# Designing a minibinder against an Actinomycetes short chain dehydrogenase

Target, the short chain dehydrogenase: MKGPVTAVNAVLPGMRELGRGTLLFVNGGSAVHPHPERAGTSVAFAAESAYARMLHDTLAPENIHAAQLIVPGAIHPDSEHSNPDTLAERLYALHTERDGFRHYAEAMPD

Starting minibinder: QRERVYKPIDELEENEELRKNIDLIIIAGGENEYDYSYSGYLYLDLDDNIYYDYDIDEDDDDFSEPIKLFKKVLLLFAEKIIKENQ

In silico complex, binder last:
């Protein structure tokens, strides 16, 4: 499995030469609220989140925007906030607005 | 009427010149409470080529809607980017 550090390292030199780039991270709720029944993925996504925030903070001066969309619920056509069209529009807005790091498709439960 | 250009990620991994033109990447990994998961990478370059990686649970005789719906999210996003760039 290719990891996020390997993927970013593969494209980041080109983005620096271009003077622009967008890095979008999409994660479920376990990235911010770990689940004991899924400890491995909770640890992996928490680490990925920390990495993504570091990219956001360090790359912003280079016109490279890193942002994260948390999708806590199931992706479903009947979901008000997590249907495919809405999520695609949210990702597009992250790319164009380039404001803030962590965004939520809907509120975390609790 | 431009046709979308979708290419496998291994073309990108094999060619440094292609990697230099990537200006957007999506890195995804998630699951829901029903033990369905999704993951994958999508790359867009300056020429509107789309490189994608499906990390789909291929063993689902119980086909997972979140996996299929996540792929749809990525495709809708890529289509929007390409449309707005034209």
């Amino acid at each position: 499995m290719k990891g996020p550090v390997t993927a970013v390292n593969a494209v980041l030199p080109g983005m620096r030469e271009l003077g622009r780039g967008t890095l979008l991270f999409v994660n479920g709720g376990s990235a911010v609220h770990p689940h004991p029944e899924r400890a491995g993925t909770s640890v992996a996504f928490a680490a990925e989140s920390a990495y993504a925030r570091m990219l956001h903070d360090t790359l912003a001066p280079e016109n490279i925007h890193a942002a994260q969309l948390i999708v806590p619920g199931a992706i479903h056509p009947d979901s008000e906030h997590s249907n495919p069209d809405t999520l695609a529009e949210r990702l597009y807005a992250l790319h164009t607005e380039r404001d803030g790091f962590r965004h939520y498709a809907e509120a975390m439960p609790d | 009427q431009r046709e979308r250009v979708y290419k496998p990620i291994d073309e990108l991994e094999e060619n440094e010149e292609l990697r230099k033109n990537i200006d957007l990447i999506i890195i995804a990994g998630g699951e829901n409470e029903y033990d369905y998961s999704y993951s994958g990478y999508l790359y867009l370059d300056l020429d509107d080529n789309i490189y994608y990686d499906y990390d789909i649970d291929e063993d689902d005789d119980d086909f997972s809607e979140p996996i299929k719906l996540f792929k749809k999210v990525l495709l809708l996003f890529a289509e929007k980017i390409i449309k707005e760039n034209q």

Every structure and binding outcome here came from prediction, not measurement.

## The pairing strand

The first design combined Gly29→Phe and Glu31→Met in the binder's first strand and was predicted to be tolerated, with no real change in binding. Phe29 kept the backbone hydrogen bonds to target Val26 and Asn27 and added contact with Pro4, Phe45 and Glu48. Met31, however, gave up a salt bridge to target Arg38 and hydrogen bonds to Ser30 and Thr41. The effects may have cancelled. The starting sequence remained the parent, the design on which further substitutions were made.

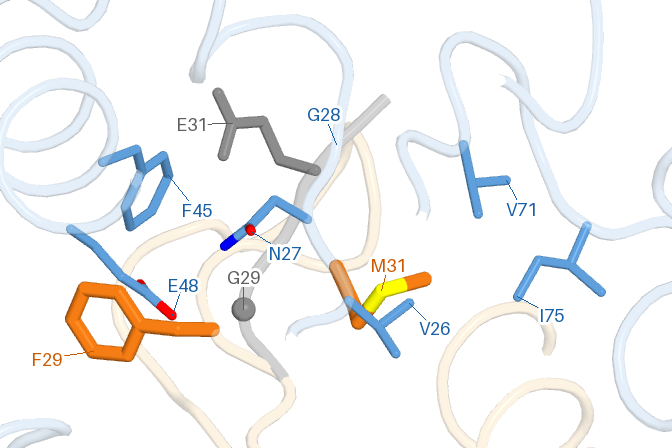
Gly29→Phe and Glu31→Met near target Val26, Phe45 and Glu48, with old side chains in gray, new ones in orange and target residues in blue. Each close-up shows one of several predicted models, with close polar atoms joined by dashes; the text counts only contacts that most of the models share.

Ile22→Ala with Leu24→Pro gave a predicted loss and was dropped. Both positions kept their target neighbors, but binder Asp23 traded its backbone-to-backbone bond with target Thr22 for a different hydrogen bond. Proline lacks an amide hydrogen and restricts the backbone, so it may have distorted the strand pairing.

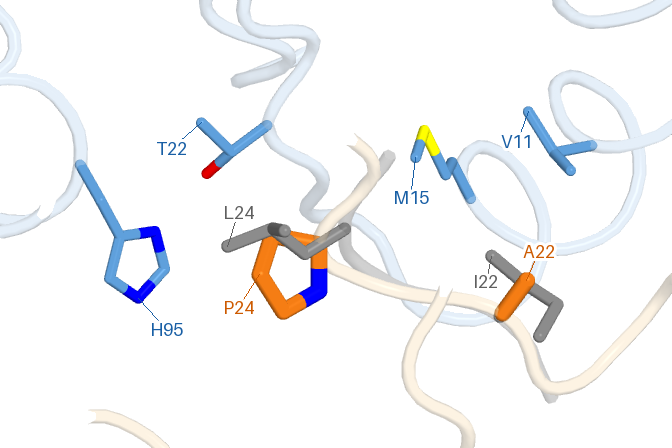
Leu24→Pro and Ile22→Ala beside target Val11, Met15, Thr22 and His95.

With Gly29→Ser and Gly30→Phe, the binder was predicted to bind more tightly. Gly30 had only grazed the target, whereas Phe30 lay against target Val26, Asn27, Gly28, Val71 and Ile75. Ser29 extended the backbone pairing to target Gly28 and touched Phe45. Covering a largely nonpolar patch and lengthening the pairing could both have helped. This design became the parent.

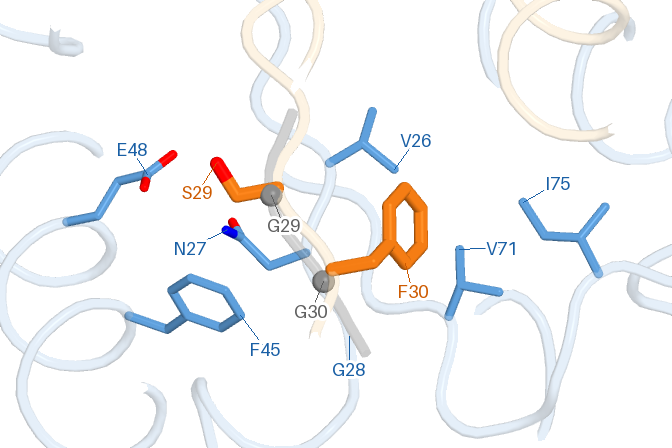
Gly29→Ser and Gly30→Phe among target Val26, Gly28, Phe45, Val71 and Ile75.

Leu24→Ile and Ile25→Trp brought a predicted gain. Ile24 met target Thr22 and His95, as leucine had. Trp25 preserved the backbone bonds to target Thr22 and Leu24 and the contacts with Ala7 and Leu23, while exchanging Val11 for Pro4, Val8 and Phe25. The broad indole plausibly filled the space between the target's helix and strand better, although isoleucine's preference for strands may also have counted. Both substitutions joined Ser29 and Phe30 in the new parent.

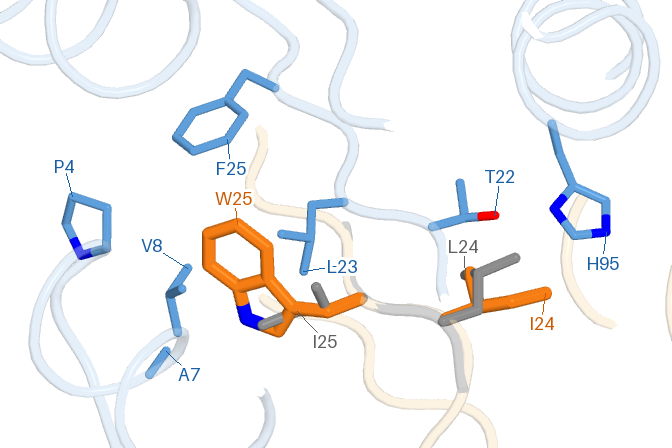
Ile25→Trp and Leu24→Ile with target Pro4, Val8, Thr22, Phe25 and His95.

## The strand and its flanking helices

Glu13→Arg plus Phe77→Trp produced a large predicted loss, leaving the parent unchanged. In the binder's first helix, Glu13 had hydrogen-bonded to the backbone of target Met1, while arginine found no lasting partner. In the third helix, Trp77 still reached target Leu91 and Tyr92 but no longer Ala88. The bigger ring may have fitted poorly, though either substitution could have been responsible.

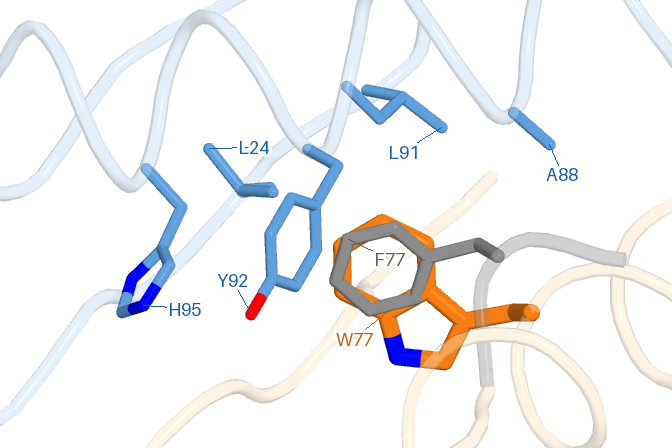
Phe77→Trp near target Ala88, Leu91 and Tyr92.

A design carrying Phe30→Leu and Asp55→Asn was predicted to bind more weakly and was set aside. Of the target patch under Phe30, leucine reached only Ile75, suggesting that it could not span the same surface as a flat ring. Asn55, in the binder's third strand, lost contact with target Lys2, along with the negative charge that suited a lysine neighbor.

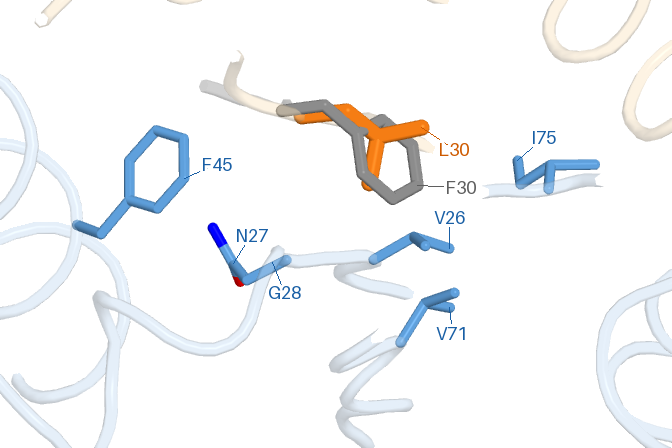
Phe30→Leu beside target Val26, Val71 and Ile75.

Ala28→Arg and Glu84→Ala were predicted to be severely damaging and were not kept. Arg28 touched target Val26, as alanine had, while Ala84 in the third helix retained little of glutamate's contact with target Tyr92. Several binder contacts with target Met1 also disappeared. A bulky charge beside nonpolar Val26 may have been costly, but the contacts did not fully explain so large a loss.

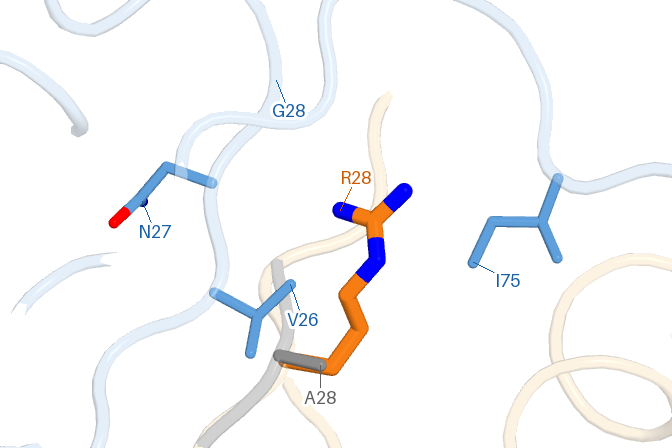
Ala28→Arg near target Val26, Asn27, Gly28 and Ile75.

Trp25→Leu with Glu31→Tyr led to a predicted loss, so the parent stood. Leu25 picked up target Val11 but fell short of Pro4 and Phe25. Tyr31 rested against target Arg38 and Thr41 without the hydrogen bonds that the parent's Glu31 made to target Gly29 and Ser30. Thinner packing and lost polar bonds were both plausible causes.

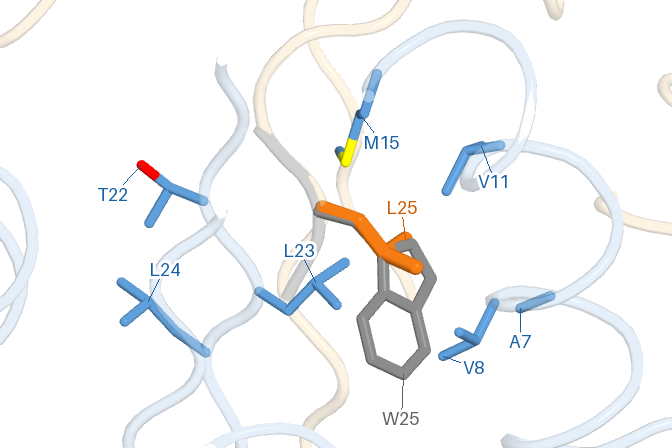
Trp25→Leu among target Ala7, Val8, Val11 and Leu23.

Pairing Tyr43→Thr with Leu76→Lys was predicted to be damaging, and neither was retained. Lys76 stayed against target Pro84 and Asp85 and formed a salt bridge with the aspartate. In the binder's second strand, however, the short Thr43 lost tyrosine's hydrogen bond to the target Met1 backbone and its contacts with Met1 and Val11. Any benefit from the salt bridge was apparently too small to compensate.

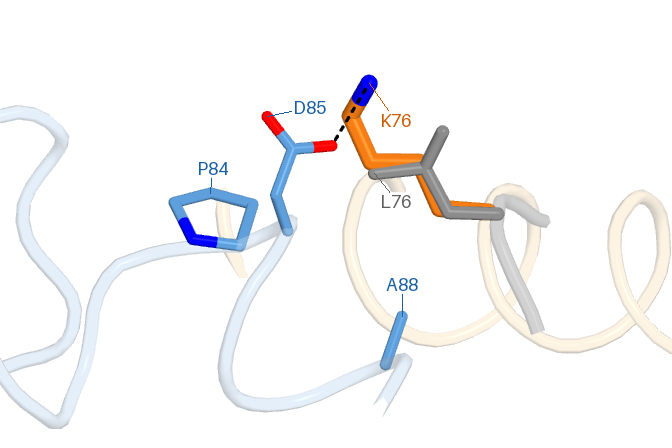
Leu76→Lys beside target Pro84, Asp85 and Ala88.

Ser29→Asn and Leu76→Val came out as a predicted loss and were discarded. Asn29 hydrogen-bonded to target Glu48 but lacked serine's backbone bond to Gly28, and binder Phe30 lost touch with target Val26. The shorter Val76 met target Ala88 instead of Pro84 and Asp85. The new polar bond seemingly did not repay these disruptions.

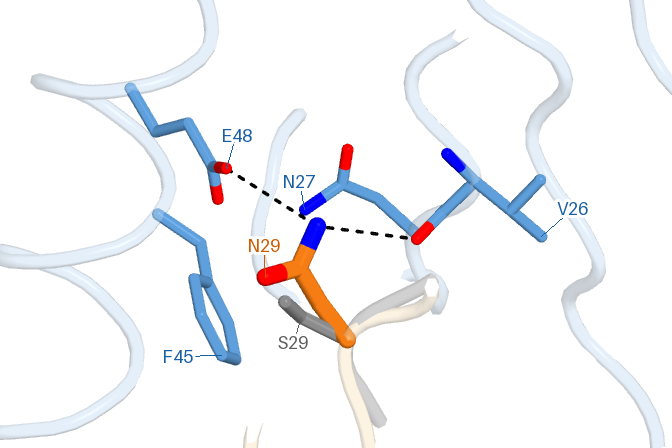
Ser29→Asn with target Val26, Asn27, Phe45 and Glu48.

After Glu31→Leu and Leu69→Met, the binder was predicted to bind more weakly than the parent, which was kept. Met69 widened the third helix's reach from target Ile75 and Pro77 to include His76 and Pro84. Leu31 contacted target Arg38, Thr41 and Phe45, but the hydrogen bonds to Gly29 and Ser30 were gone, as was binder Ser29's bond to target Gly28. Those losses probably outweighed the extra packing.

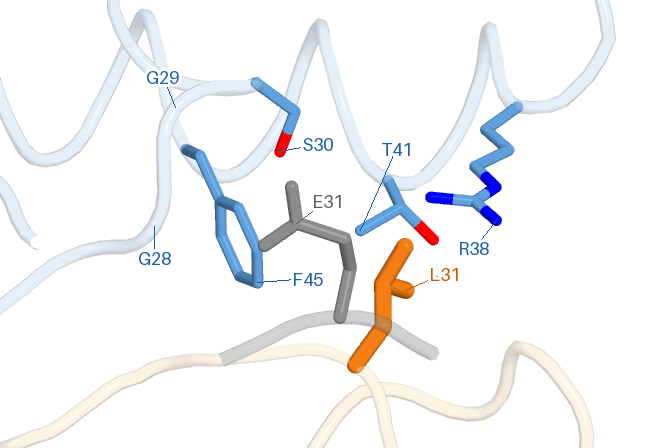
Glu31→Leu near target Gly29, Ser30, Arg38, Thr41 and Phe45.

Glu13→Val with Phe77→Gln caused a large predicted loss and was rejected. Val13 let go of target Met1. Gln77 only brushed target Tyr92, where phenylalanine had nestled against Ala88, Leu91 and Tyr92, and the whole binder shifted on the target. A polar amide likely suited this hydrophobic surface poorly, though its effect was not isolated.

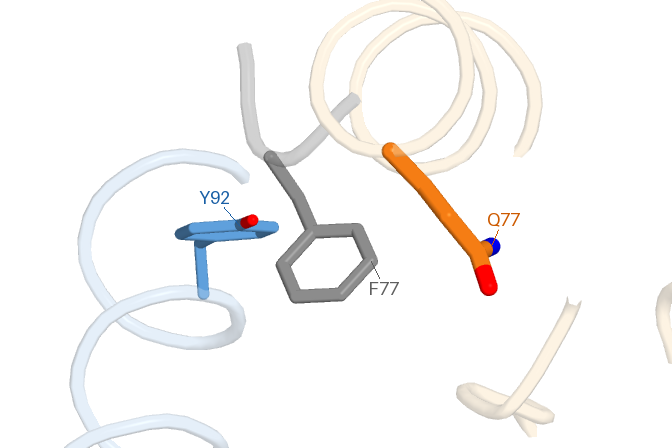
Phe77→Gln near target Tyr92, with the parent overlaid on the new pose.

## The strand's ends and the target's N-terminal region

The design with Leu12→Val and Ser29→Phe was predicted to bind far more weakly and went no further. Val12 lost leucine's contact with target Met1. Phe29 touched target Asn27, Phe45 and Glu48 but made no backbone bond to Gly28, and binder Phe30 came away from target Gly28 and Val71. Phe29 had been tolerated in the first design, next to Gly30, so the trouble may have been crowding between adjacent rings or the loss of what Ser29 and Phe30 provided together.

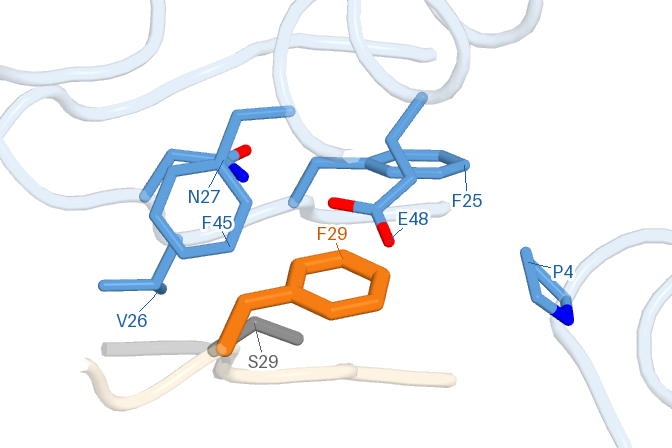
Ser29→Phe among target Val26, Asn27, Phe45 and Glu48.

Glu13→Gln and Glu31→Ile were predicted to be damaging, and the parent kept both glutamates. Gln13 still touched target Met1 but no longer hydrogen-bonded to it. Like leucine, Ile31 lay against target Arg38, Thr41 and Phe45 without bonding to Gly29 or Ser30. Binder Phe30 also lost target Val71 and Ile75, hinting that Glu31 helped hold its neighbor in place.

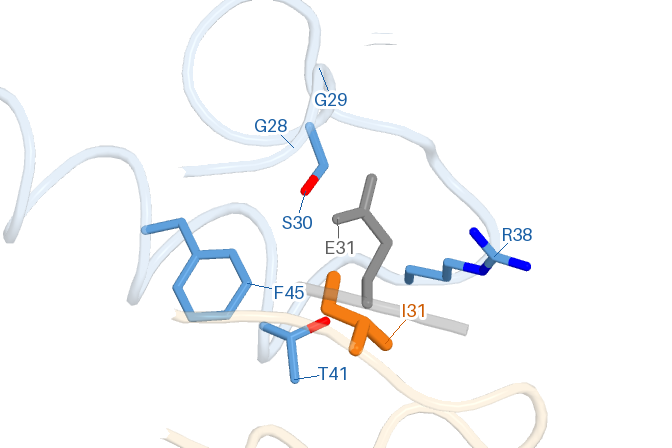
Glu31→Ile beside target Gly29, Ser30, Arg38, Thr41 and Phe45.

Ile24→Leu, a reversion, together with Phe30→Ile gave a predicted loss and was not adopted. Position 24 kept the same target partners, whereas Ile30 left the entire patch that phenylalanine had covered and merely skimmed target Phe45. As with Leu30, a smaller aliphatic side chain appeared to be a poor replacement for the ring.

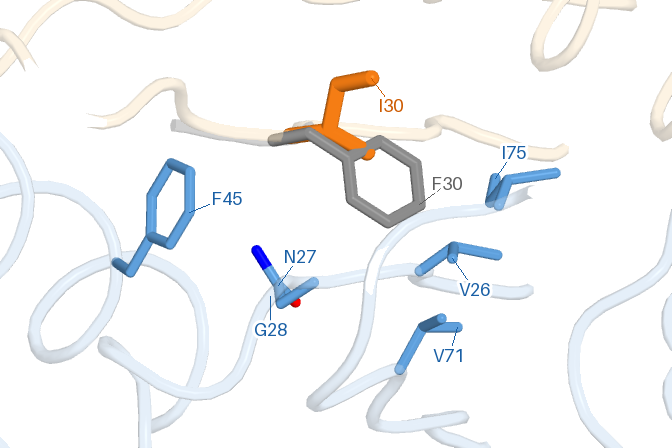
Phe30→Ile near target Val26, Phe45, Val71 and Ile75.

With Trp25→Asp and Glu31→Tyr, the binder was predicted to bind more weakly. Asp25 maintained the backbone pairing but placed a carboxylate against nonpolar target Val11 and Leu23, and lost Pro4, Ala7, Val8 and Phe25. Tyr31 hydrogen-bonded to target Arg38 in place of Gly29 and Ser30. Both changes may have contributed, and neither was kept.

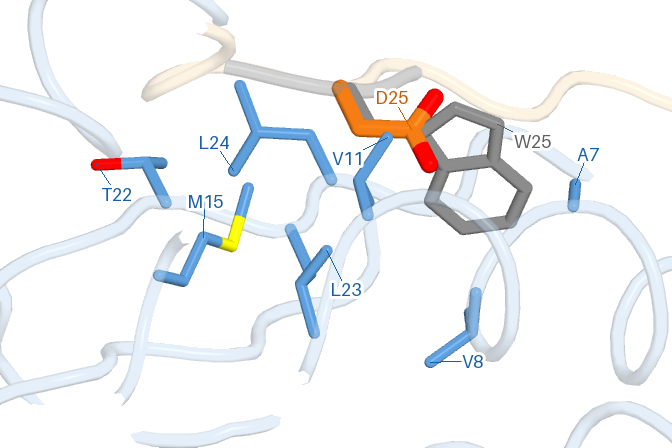
Trp25→Asp among target Ala7, Val8, Val11 and Leu23.

## The whole interface

The best design overall carried Leu24→Ile, Ile25→Trp, Gly29→Ser and Gly30→Phe. It was predicted to bind more tightly than the starting sequence, with a confidently modelled interface.

Its sequence: QRERVYKPIDELEENEELRKNIDIWIIASFENEYDYSYSGYLYLDLDDNIYYDYDIDEDDDDFSEPIKLFKKVLLLFAEKIIKENQ

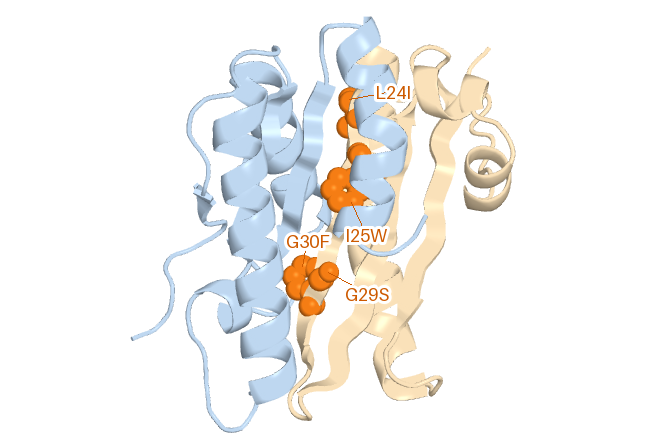
The final complex, with the target in pale blue, the binder in pale orange and the side chains of binder Ile24, Trp25, Ser29 and Phe30 as orange spheres.

Substitutions always came in pairs, so preferences at single positions remain inferences. The predictions favored a binder strand paired with the target backbone from Thr22 to Gly28 and carrying large aromatics: Trp25 between target Val8 and Phe25, and Phe30 over target Val26, Val71 and Ile75. Around Phe30, they favored small side chains at binder positions 28 and 29, and a glutamate at 31 that hydrogen-bonded to target Gly29 and Ser30. On the flanks, they favored keeping Phe77 against target Ala88, Leu91 and Tyr92, and Glu13 and Tyr43 bonded to the backbone of target Met1.

The predictions disfavored designs with proline in the pairing strand, charge at binder position 25 or 28, aliphatic replacements for Trp25 or Phe30, or a bulkier or polar residue at 77. Once Phe30 was present, they also disfavored enlarging position 29 or making 31 hydrophobic, even when the new side chain picked up contacts of its own.